The target is a DUF551 domain-containing protein from Elizabethkingia, possibly just one domain of it. Its binding site combines strands and loops bearing aromatic and acidic side chains.

Target sequence: MKRLEQLYTEMKSEIPFVVNEELKPYILELAQIYAREVAKASLERAKKELVKSCKDVLPTTYRTGIWDGKNSDVVIAISKSGKYHVAFFNDGFMDGEKFECWYDENEYLIEEEITHWMELDYFKESITNESNITLL

The binder is a nanobody (VHH), numbered sequentially rather than by an antibody scheme.

Starting sequence: EVQLVESGGGLVQPGGSLRLSCAASGYSISTIAMGWYRQAPGKGREFVAAISRSGDTEYADSVKGRFTISRDNSKNTVYLQMNSLRAEDTAVYYCAAKEGTSRPRKYWGQGTQVTVSS

Here is the predicted structure of the unmutated complex.
């Protein structure tokens, strides 16, 4: 762990007393445990911001000139079984009856319950800005 | 299970007319919503027209006044009458059906080519 050893050395040079070197491995181990806990907490927060629960929010839908309702942009939908789908959410009315469902990119109904989703536009923008690999 | 077979596509001059047919089997068309979509080369599938179970119709703005959707329950067939055809109407036309109410299942035909060219 080169970075932790650097920090230990820098901290030690700023302290006005001699540090017992027999404690060094314990100090570094404690620092690693803390760093892993902080990293885990940061990762969980980032996951919640990226992966959205359908109980909290559904994708925004727009009228696209399609009869019977409004479609979302294409997103990654995650079923209860953990399967990933390239999908869009559709809501509206047909013959006065409300409908809400998920379709894959070929407009086939996704039968499994969708519990979570994440936006594709986030990833598409990142790829486009980085390399312009997808020239049309 | 709904099966859909389109027919009536072909080559037509600008300003001409064409009538597409969609024969359905597996369900009576009086109990399902029916519609037409089209896909031009290099583009996504686009809504054209629909007819509900109750007979209400809806059209894309680009075809209003030129296209008419209708059905004949005795023949279990939905029609698309296309008048005043333009080059931009060139596409593969797909018949579609929507079965169910709260979570509609969509069915698609194989498509029929319509080409509007001099």
């Amino acid at each position: 762990m080169k970075r932790l050893e650097q920090l230990y050395t820098e901290m030690k040079s700023e302290i006005p007393f001699v540090v017992n070197e027999e404690l060094k491995p314990y100090i570094l181990e404690l620092a690693q445990i803390y760093a892993r806990e902080v990293a885990k907490a940061s990762l969980e927060r980032a996951k919640k911001e990226l992966v959205k629960s359908c109980k909290d929010v559904l994708p925004t839908t727009y009228r696209t000139g399609i009869w019977d309702g409004k479609n979302s942009d294409v997103v990654i939908a995650i079923s209860k079984s953990g399967k990933y789908h390239v999908a869009f959410f559709n809501d509206g009315f047909m013959d006065g009856e409300k409908f809400e469902c998920w379709y894959d990119e070929n407009e086939y109904l996704i039968e499994e319950e969708i519990t979570h989703w994440m936006e594709l536009d986030y990833f598409k923008e990142s790829i486009t800005n980085e390399s312009n690999i997808t020239l049309l | 299970e709904v099966q859909l077979v389109e027919s009536g596509g072909g080559l037509v001059q600008p300003g001409g007319s064409l009538r597409l047919s969609c024969a359905a089997s597996g369900y009576s068309i009086s109990t399902i919503a029916m519609g037409w979509y089209r896909q031009a080369p290099g583009k996504g599938r686009e809504f054209v027209a629909a007819i509900s179970r109750s007979g209400d119709t809806e059209y894309a703005d680009s075809v209003k006044g030129r296209f008419t959707i209708s059905r004949d329950n005795s023949k279990n067939t939905v029609y698309l009458q296309m008048n005043s055809l333009r080059a931009e109407d060139t596409a593969v036309y797909y018949c579609a059906a929507k079965e169910g109410t709260s979570r509609p299942r969509k069915y698609w035909g194989q498509g029929t080519q319509v080409t509007v060219s001099s």

All structures and outcomes here are computed, with no assay behind them. Each step alters the working design, the best so far, and is judged against it. Substitutions always refer to the binder and come in groups, so none earns sole credit or blame.

## Step 1

Quick check on M34L/S52R/K106Y: predicted gain, loss, or wash? A large loss. No reliable pose emerges. Beside a marginal CDR1 contact, the substitutions replace Ser52, which hydrogen-bonds to target Asp95, and Lys106, whose salt bridge to target Glu107 tyrosine cannot reproduce.

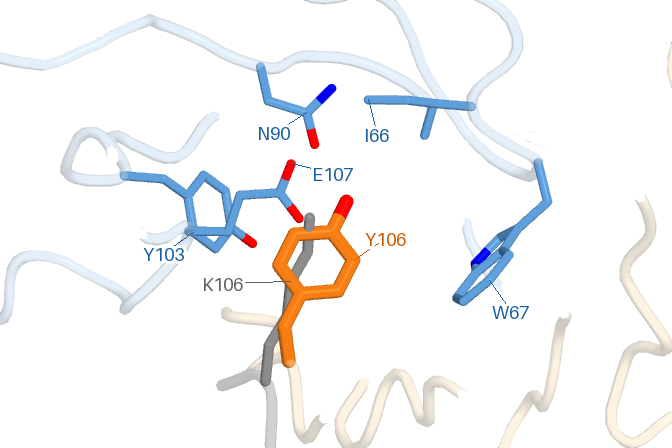
K106Y near target Tyr103 and Glu107, with the old side chain gray, the new orange and target residues blue. Here and below, any dashes link polar atoms that lie close in one sampled model; only those that persist from model to model count as bonds in the text.

## Step 2

Could A50R/R53V/R103Y cost the binder some predicted grip? Yes, a great deal, and its placement becomes uncertain. Arginine may crowd the spot where Ala50 meets target Trp67, while valine cannot keep Arg53's salt bridge to target Asp95.

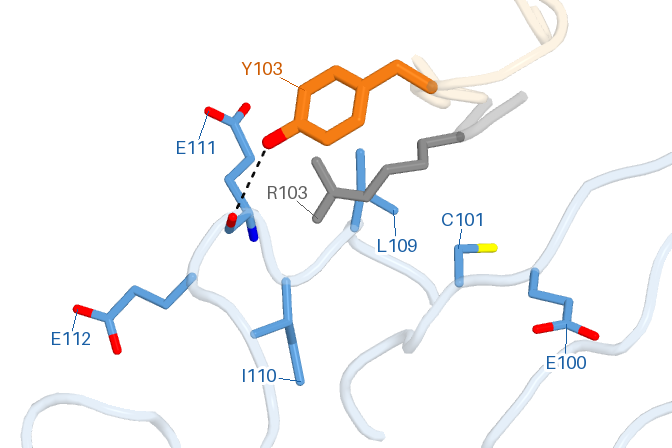
R103Y near target Cys101, Ile110 and Glu111.

## Step 3

Would T101V/P104R/K106S make a stronger or weaker candidate? Much weaker, the model suggests, with no dependable pose. In CDR3, Pro104 rests against target Met94 and Phe99, a greasy surface that probably suits arginine poorly. Serine also forfeits Lys106's charge.

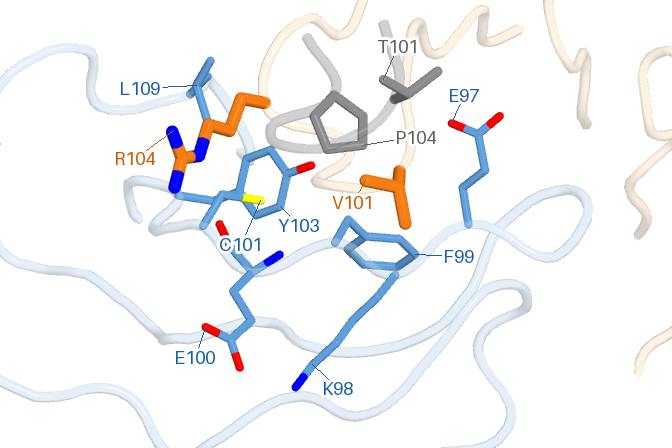
P104R and T101V, laid onto the earlier pose, near target Glu97 and Phe99.

## Step 4

Is A50L/R53Q/R103N predicted to hold on more tightly? Seemingly not; its grip loosens and its pose is unresolved. Leucine adds bulk beside target Trp67, and two positive charges disappear from an acidic site. Either could matter.

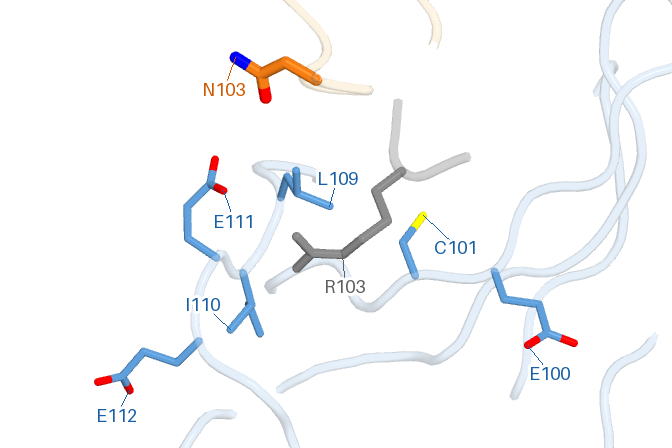
R103N, laid onto the earlier pose, near target Cys101 and Glu111.

## Step 5

What is the predicted effect of S52G/R53S/S54L on binding? Negative, with no trustworthy pose. All three CDR2 positions face target Asp95, and losing Ser52's hydroxyl and Arg53's charge plausibly leaves that carboxylate short of partners.

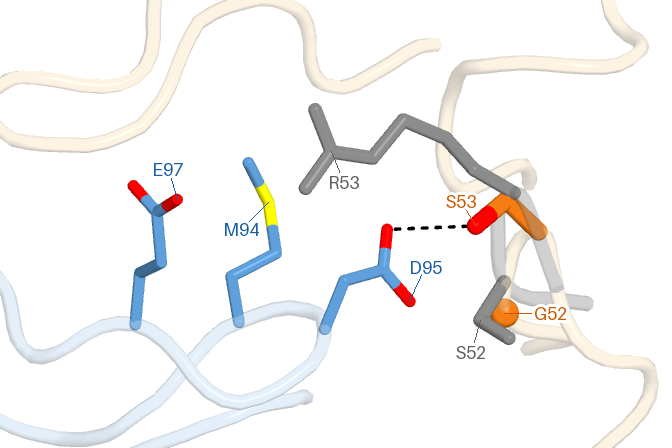
R53S and S52G near target Met94, Asp95 and Glu97.

## Step 6

Is G100N/P104E/K106R a predicted gain, loss, or wash? A large loss, leaving the binding geometry unclear. Position 106 stays positive, but glutamate replaces the ring of Pro104 with a negative charge, likely unwelcome against hydrophobic target residues.

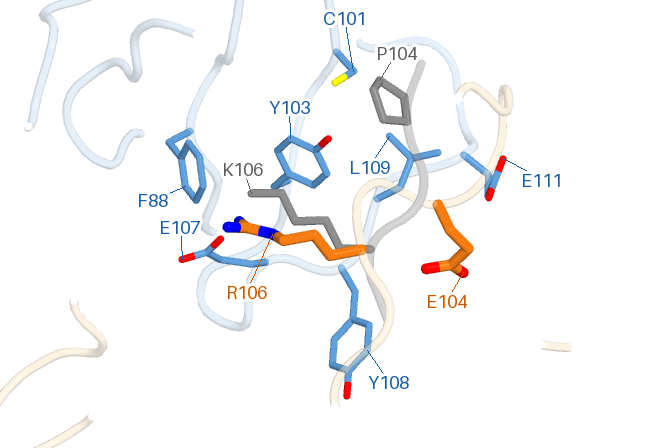
K106R and P104E, laid onto the earlier pose, near target Tyr103 and Glu107.

## Step 7

Could A33S/M34P/R103K loosen the modelled grip? No, it tightens, and this becomes the working design. In CDR1, Ser33 keeps alanine's contact with target Trp67 and adds target Met94, while Pro34 stays peripheral. Lys103 still meets target Cys101 but loses arginine's hydrogen bonds to the target backbone. Nearby, binder Lys98 gains target Asn90 and Phe99, which may help offset several lost contacts.

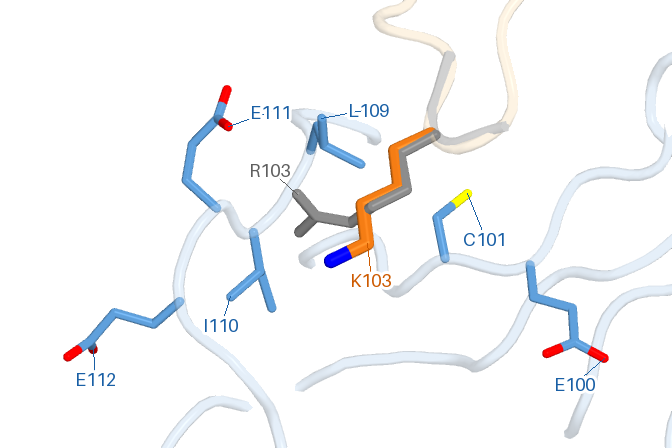
R103K near target Cys101, Ile110 and Glu111.

## Step 8

Would G35A/S54N/A96I make a stronger or weaker candidate? Stronger, by prediction, so it is carried forward. Ala35 and Ile96 both settle against target Trp67, which their smaller predecessors scarcely reached. Covering more of that ring may outweigh the hydrogen bonds to target Asp95 that Ser54 had formed and Asn54 lacks.

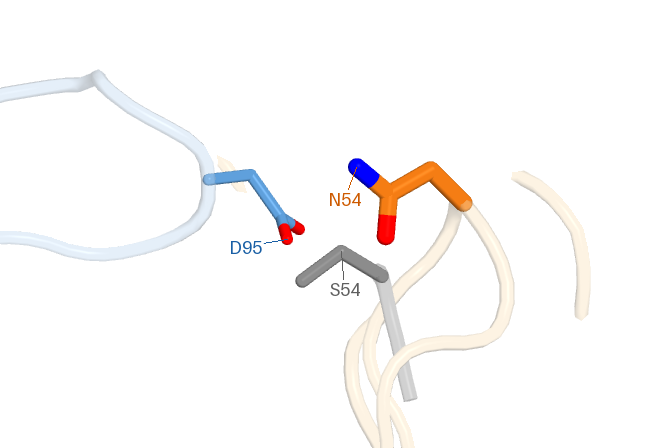
S54N beside target Asp95.

## Step 9

Is S33I/I96P/R105K expected to hold on more tightly? Seemingly not; it is far weaker and cannot be placed reliably. Ser33, now hydrogen-bonded to target Trp67, loses its hydroxyl, and proline may distort the strand at 96. Lysine retains the charge Arg105 offers target Glu111.

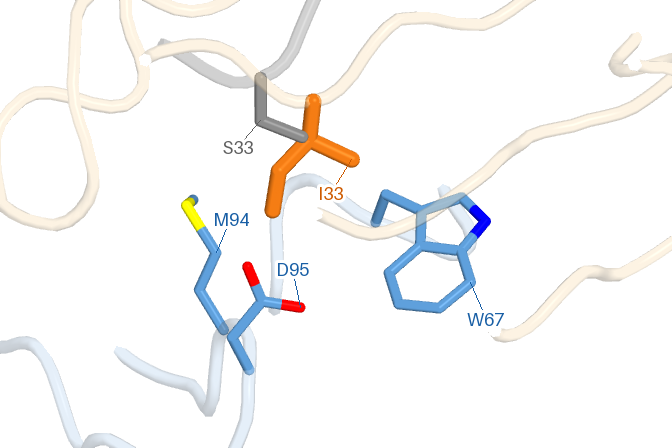
S33I near target Trp67, Met94 and Asp95.

## Step 10

What does I96A/K103Y do to predicted binding? The effect is strongly negative, with no settled pose. Alanine probably uncovers part of target Trp67, while tyrosine puts a neutral ring where Lys103 lies against target Cys101.

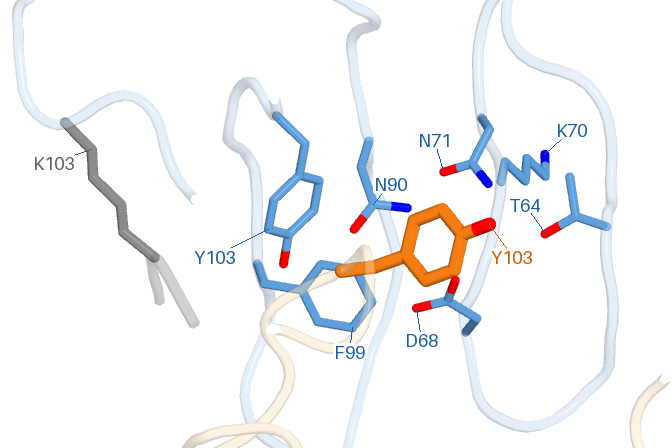
K103Y, laid onto the earlier pose, with target Asp68, Phe99 and Tyr103.

## Step 11

Quick check on T31Y/A35G/S102T: predicted gain, loss, or wash? A loss. Position 31 stays out of contact, Gly35 gives up target Trp67, and Thr102 loses serine's backbone hydrogen bond with target Glu100. Threonine's branching may disturb that pairing. New hydrogen bonds elsewhere apparently do not compensate.

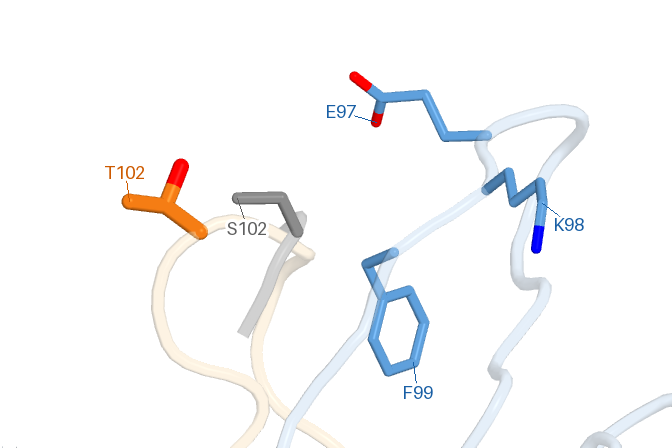
S102T near target Glu97, Lys98 and Phe99.

## Step 12

Could K98D/K103D/P104I cost some predicted grip? Yes, much of it, and no convincing pose remains. Binder Lys98 lies along target Trp67, Met94 and Phe99 and pairs with target Asp68. Aspartate is shorter and oppositely charged, so repulsion is plausible, compounded by another acid at 103.

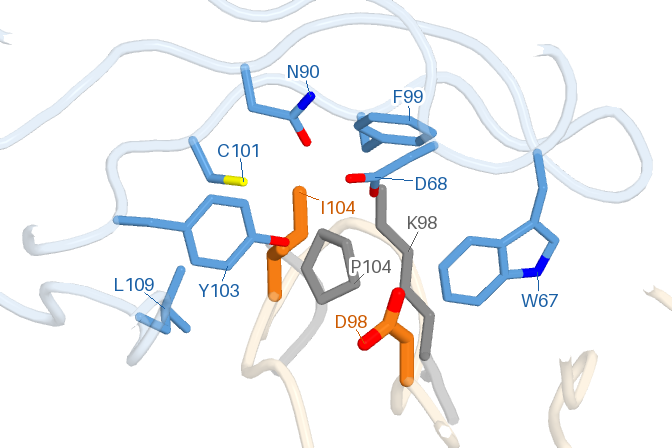
K98D and P104I, laid onto the earlier pose, near target Trp67, Asp68 and Phe99.

## Step 13

Would R53N/E58L/K106V make a stronger or weaker candidate? Far weaker in the model, with its position undetermined. Glu58's contact with target Ile66 is at stake, but the likelier cost is electrostatic: Arg53 pairs with target Asp95, and Lys106 now with both target Asp68 and Glu107.

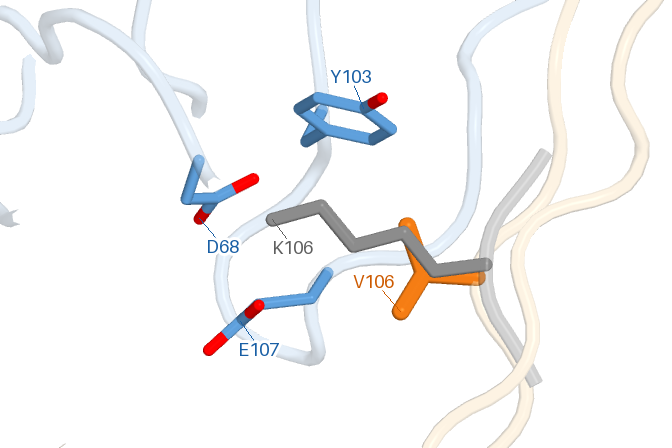
K106V, laid onto the earlier pose, near target Asp68, Tyr103 and Glu107.

## Step 14

Does N54H/K98H/P104F hold on more tightly in the model? Seemingly not; its grip loosens sharply and the pose is uncertain. Asn54 had little contact to lose. Histidine, however, lacks the reach and dependable charge of binder Lys98, and phenylalanine may not fit proline's place against target Phe99 and Cys101.

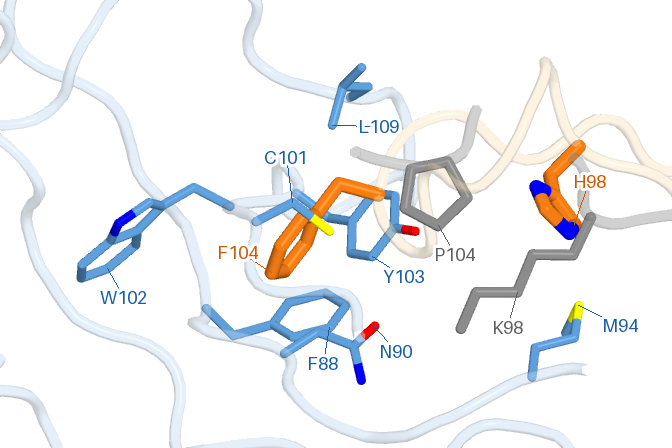
P104F and K98H, laid onto the earlier pose, near target Asn90, Met94 and Cys101.

## Step 15

What is the predicted effect of S33L/R53Y/S102V? Strongly negative. Leu33 still touches target Trp67 and Met94, and Tyr53 target Asp95, but their predecessors' hydrogen bonds and salt bridge vanish. Val102, branched like threonine, loses the backbone bond to target Glu100. Packing alone seems a poor replacement.

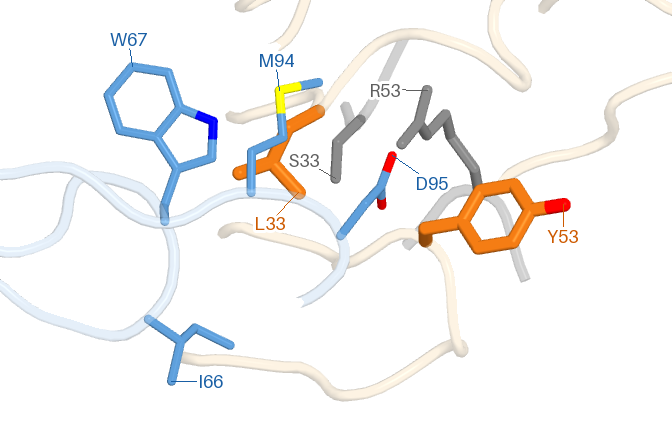
S33L and R53Y near target Trp67, Met94 and Asp95.

## Step 16

Is S52T/T101H a predicted gain, loss, or wash? A gain, and the new working design. Ser52 had drifted to a glancing contact; Thr52 hydrogen-bonds to target Asp95 and meets target Met94, as suits a side chain with both hydroxyl and methyl. His101 stays marginal. Arg53 gains a salt bridge to target Glu97 and Asn54 engages target Asp95, though binder Lys98 loses its bridge to target Asp68.

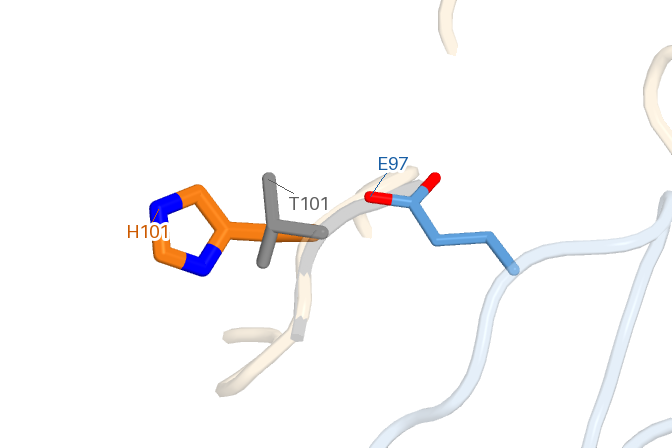
T101H beside target Glu97.

## Step 17

Could S33A/E99L/S102T weaken the predicted grip? Yes, greatly. Ala33 keeps its backbone bond to target Trp67 but loses target Met94, which the new Leu99 only grazes. Thr102 again fails to pair with target Glu100. Thr52 also leaves target Met94 and Arg53 leaves target Glu97, suggesting a wider shift.

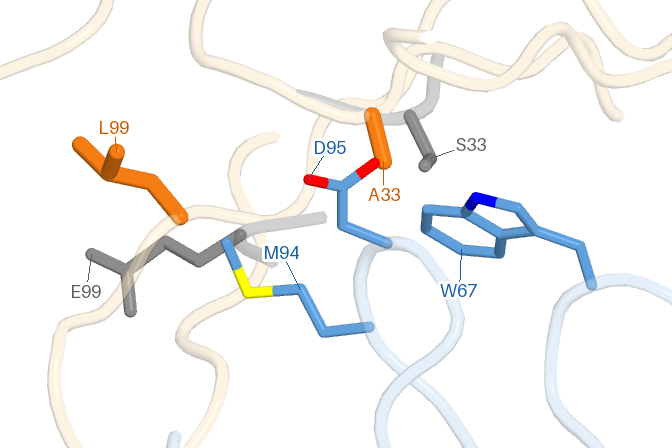
S33A and E99L near target Trp67, Met94 and Asp95.

## Step 18

Would T52V/R53S/K106Y make a stronger or weaker candidate? Much weaker, by prediction, with no credible pose. Valine mimics Thr52's shape without its hydroxyl, and the other substitutions remove charges paired with target Asp95, Glu97, Asp68 and Glu107, probably undermining both CDR2 and CDR3.

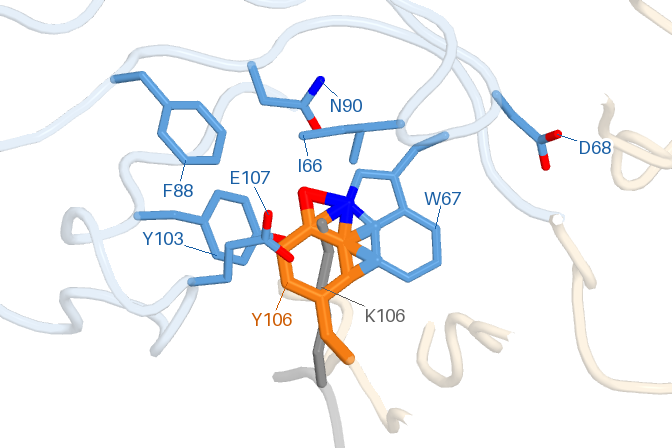
K106Y near target Trp67, Asp68, Tyr103 and Glu107.

## What the predictions favor

The best design comes from step 16 and carries A33S/M34P/G35A/S52T/S54N/A96I/T101H/R103K. Its predicted binding is far better than the start's, though the modelled interface is only moderately confident.

Final sequence: EVQLVESGGGLVQPGGSLRLSCAASGYSISTISPAWYRQAPGKGREFVAAITRNGDTEYADSVKGRFTISRDNSKNTVYLQMNSLRAEDTAVYYCIAKEGHSKPRKYWGQGTQVTVSS

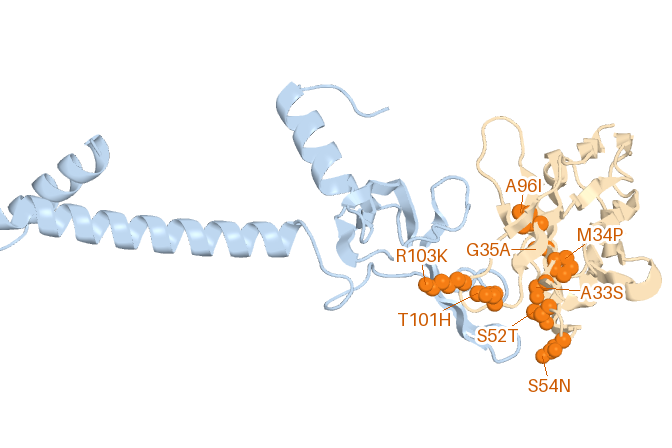
The final complex, with the target pale blue, the binder pale orange and changed side chains as orange spheres.

The predictions favor enclosing target Trp67 with small binder residues at 33, 35 and 50, alongside Tyr37, Ile96 and the long chain of Lys98. They favor polar partners for target Asp95, supplied by Thr52, Arg53 and Asn54. Positive charge at binder positions 53, 105 and 106 complements the target's acids, and Lys103 lies against target Cys101 and Leu109. Binder Ser102 pairs with the backbone of target Glu100, while Pro104 fits against target Phe99.

Though never tested singly, the changes to avoid appear to be bulk at binder positions 33 and 50, branching at 102, replacing Pro104, and removing positive charge at 53, 98, 103 or 106.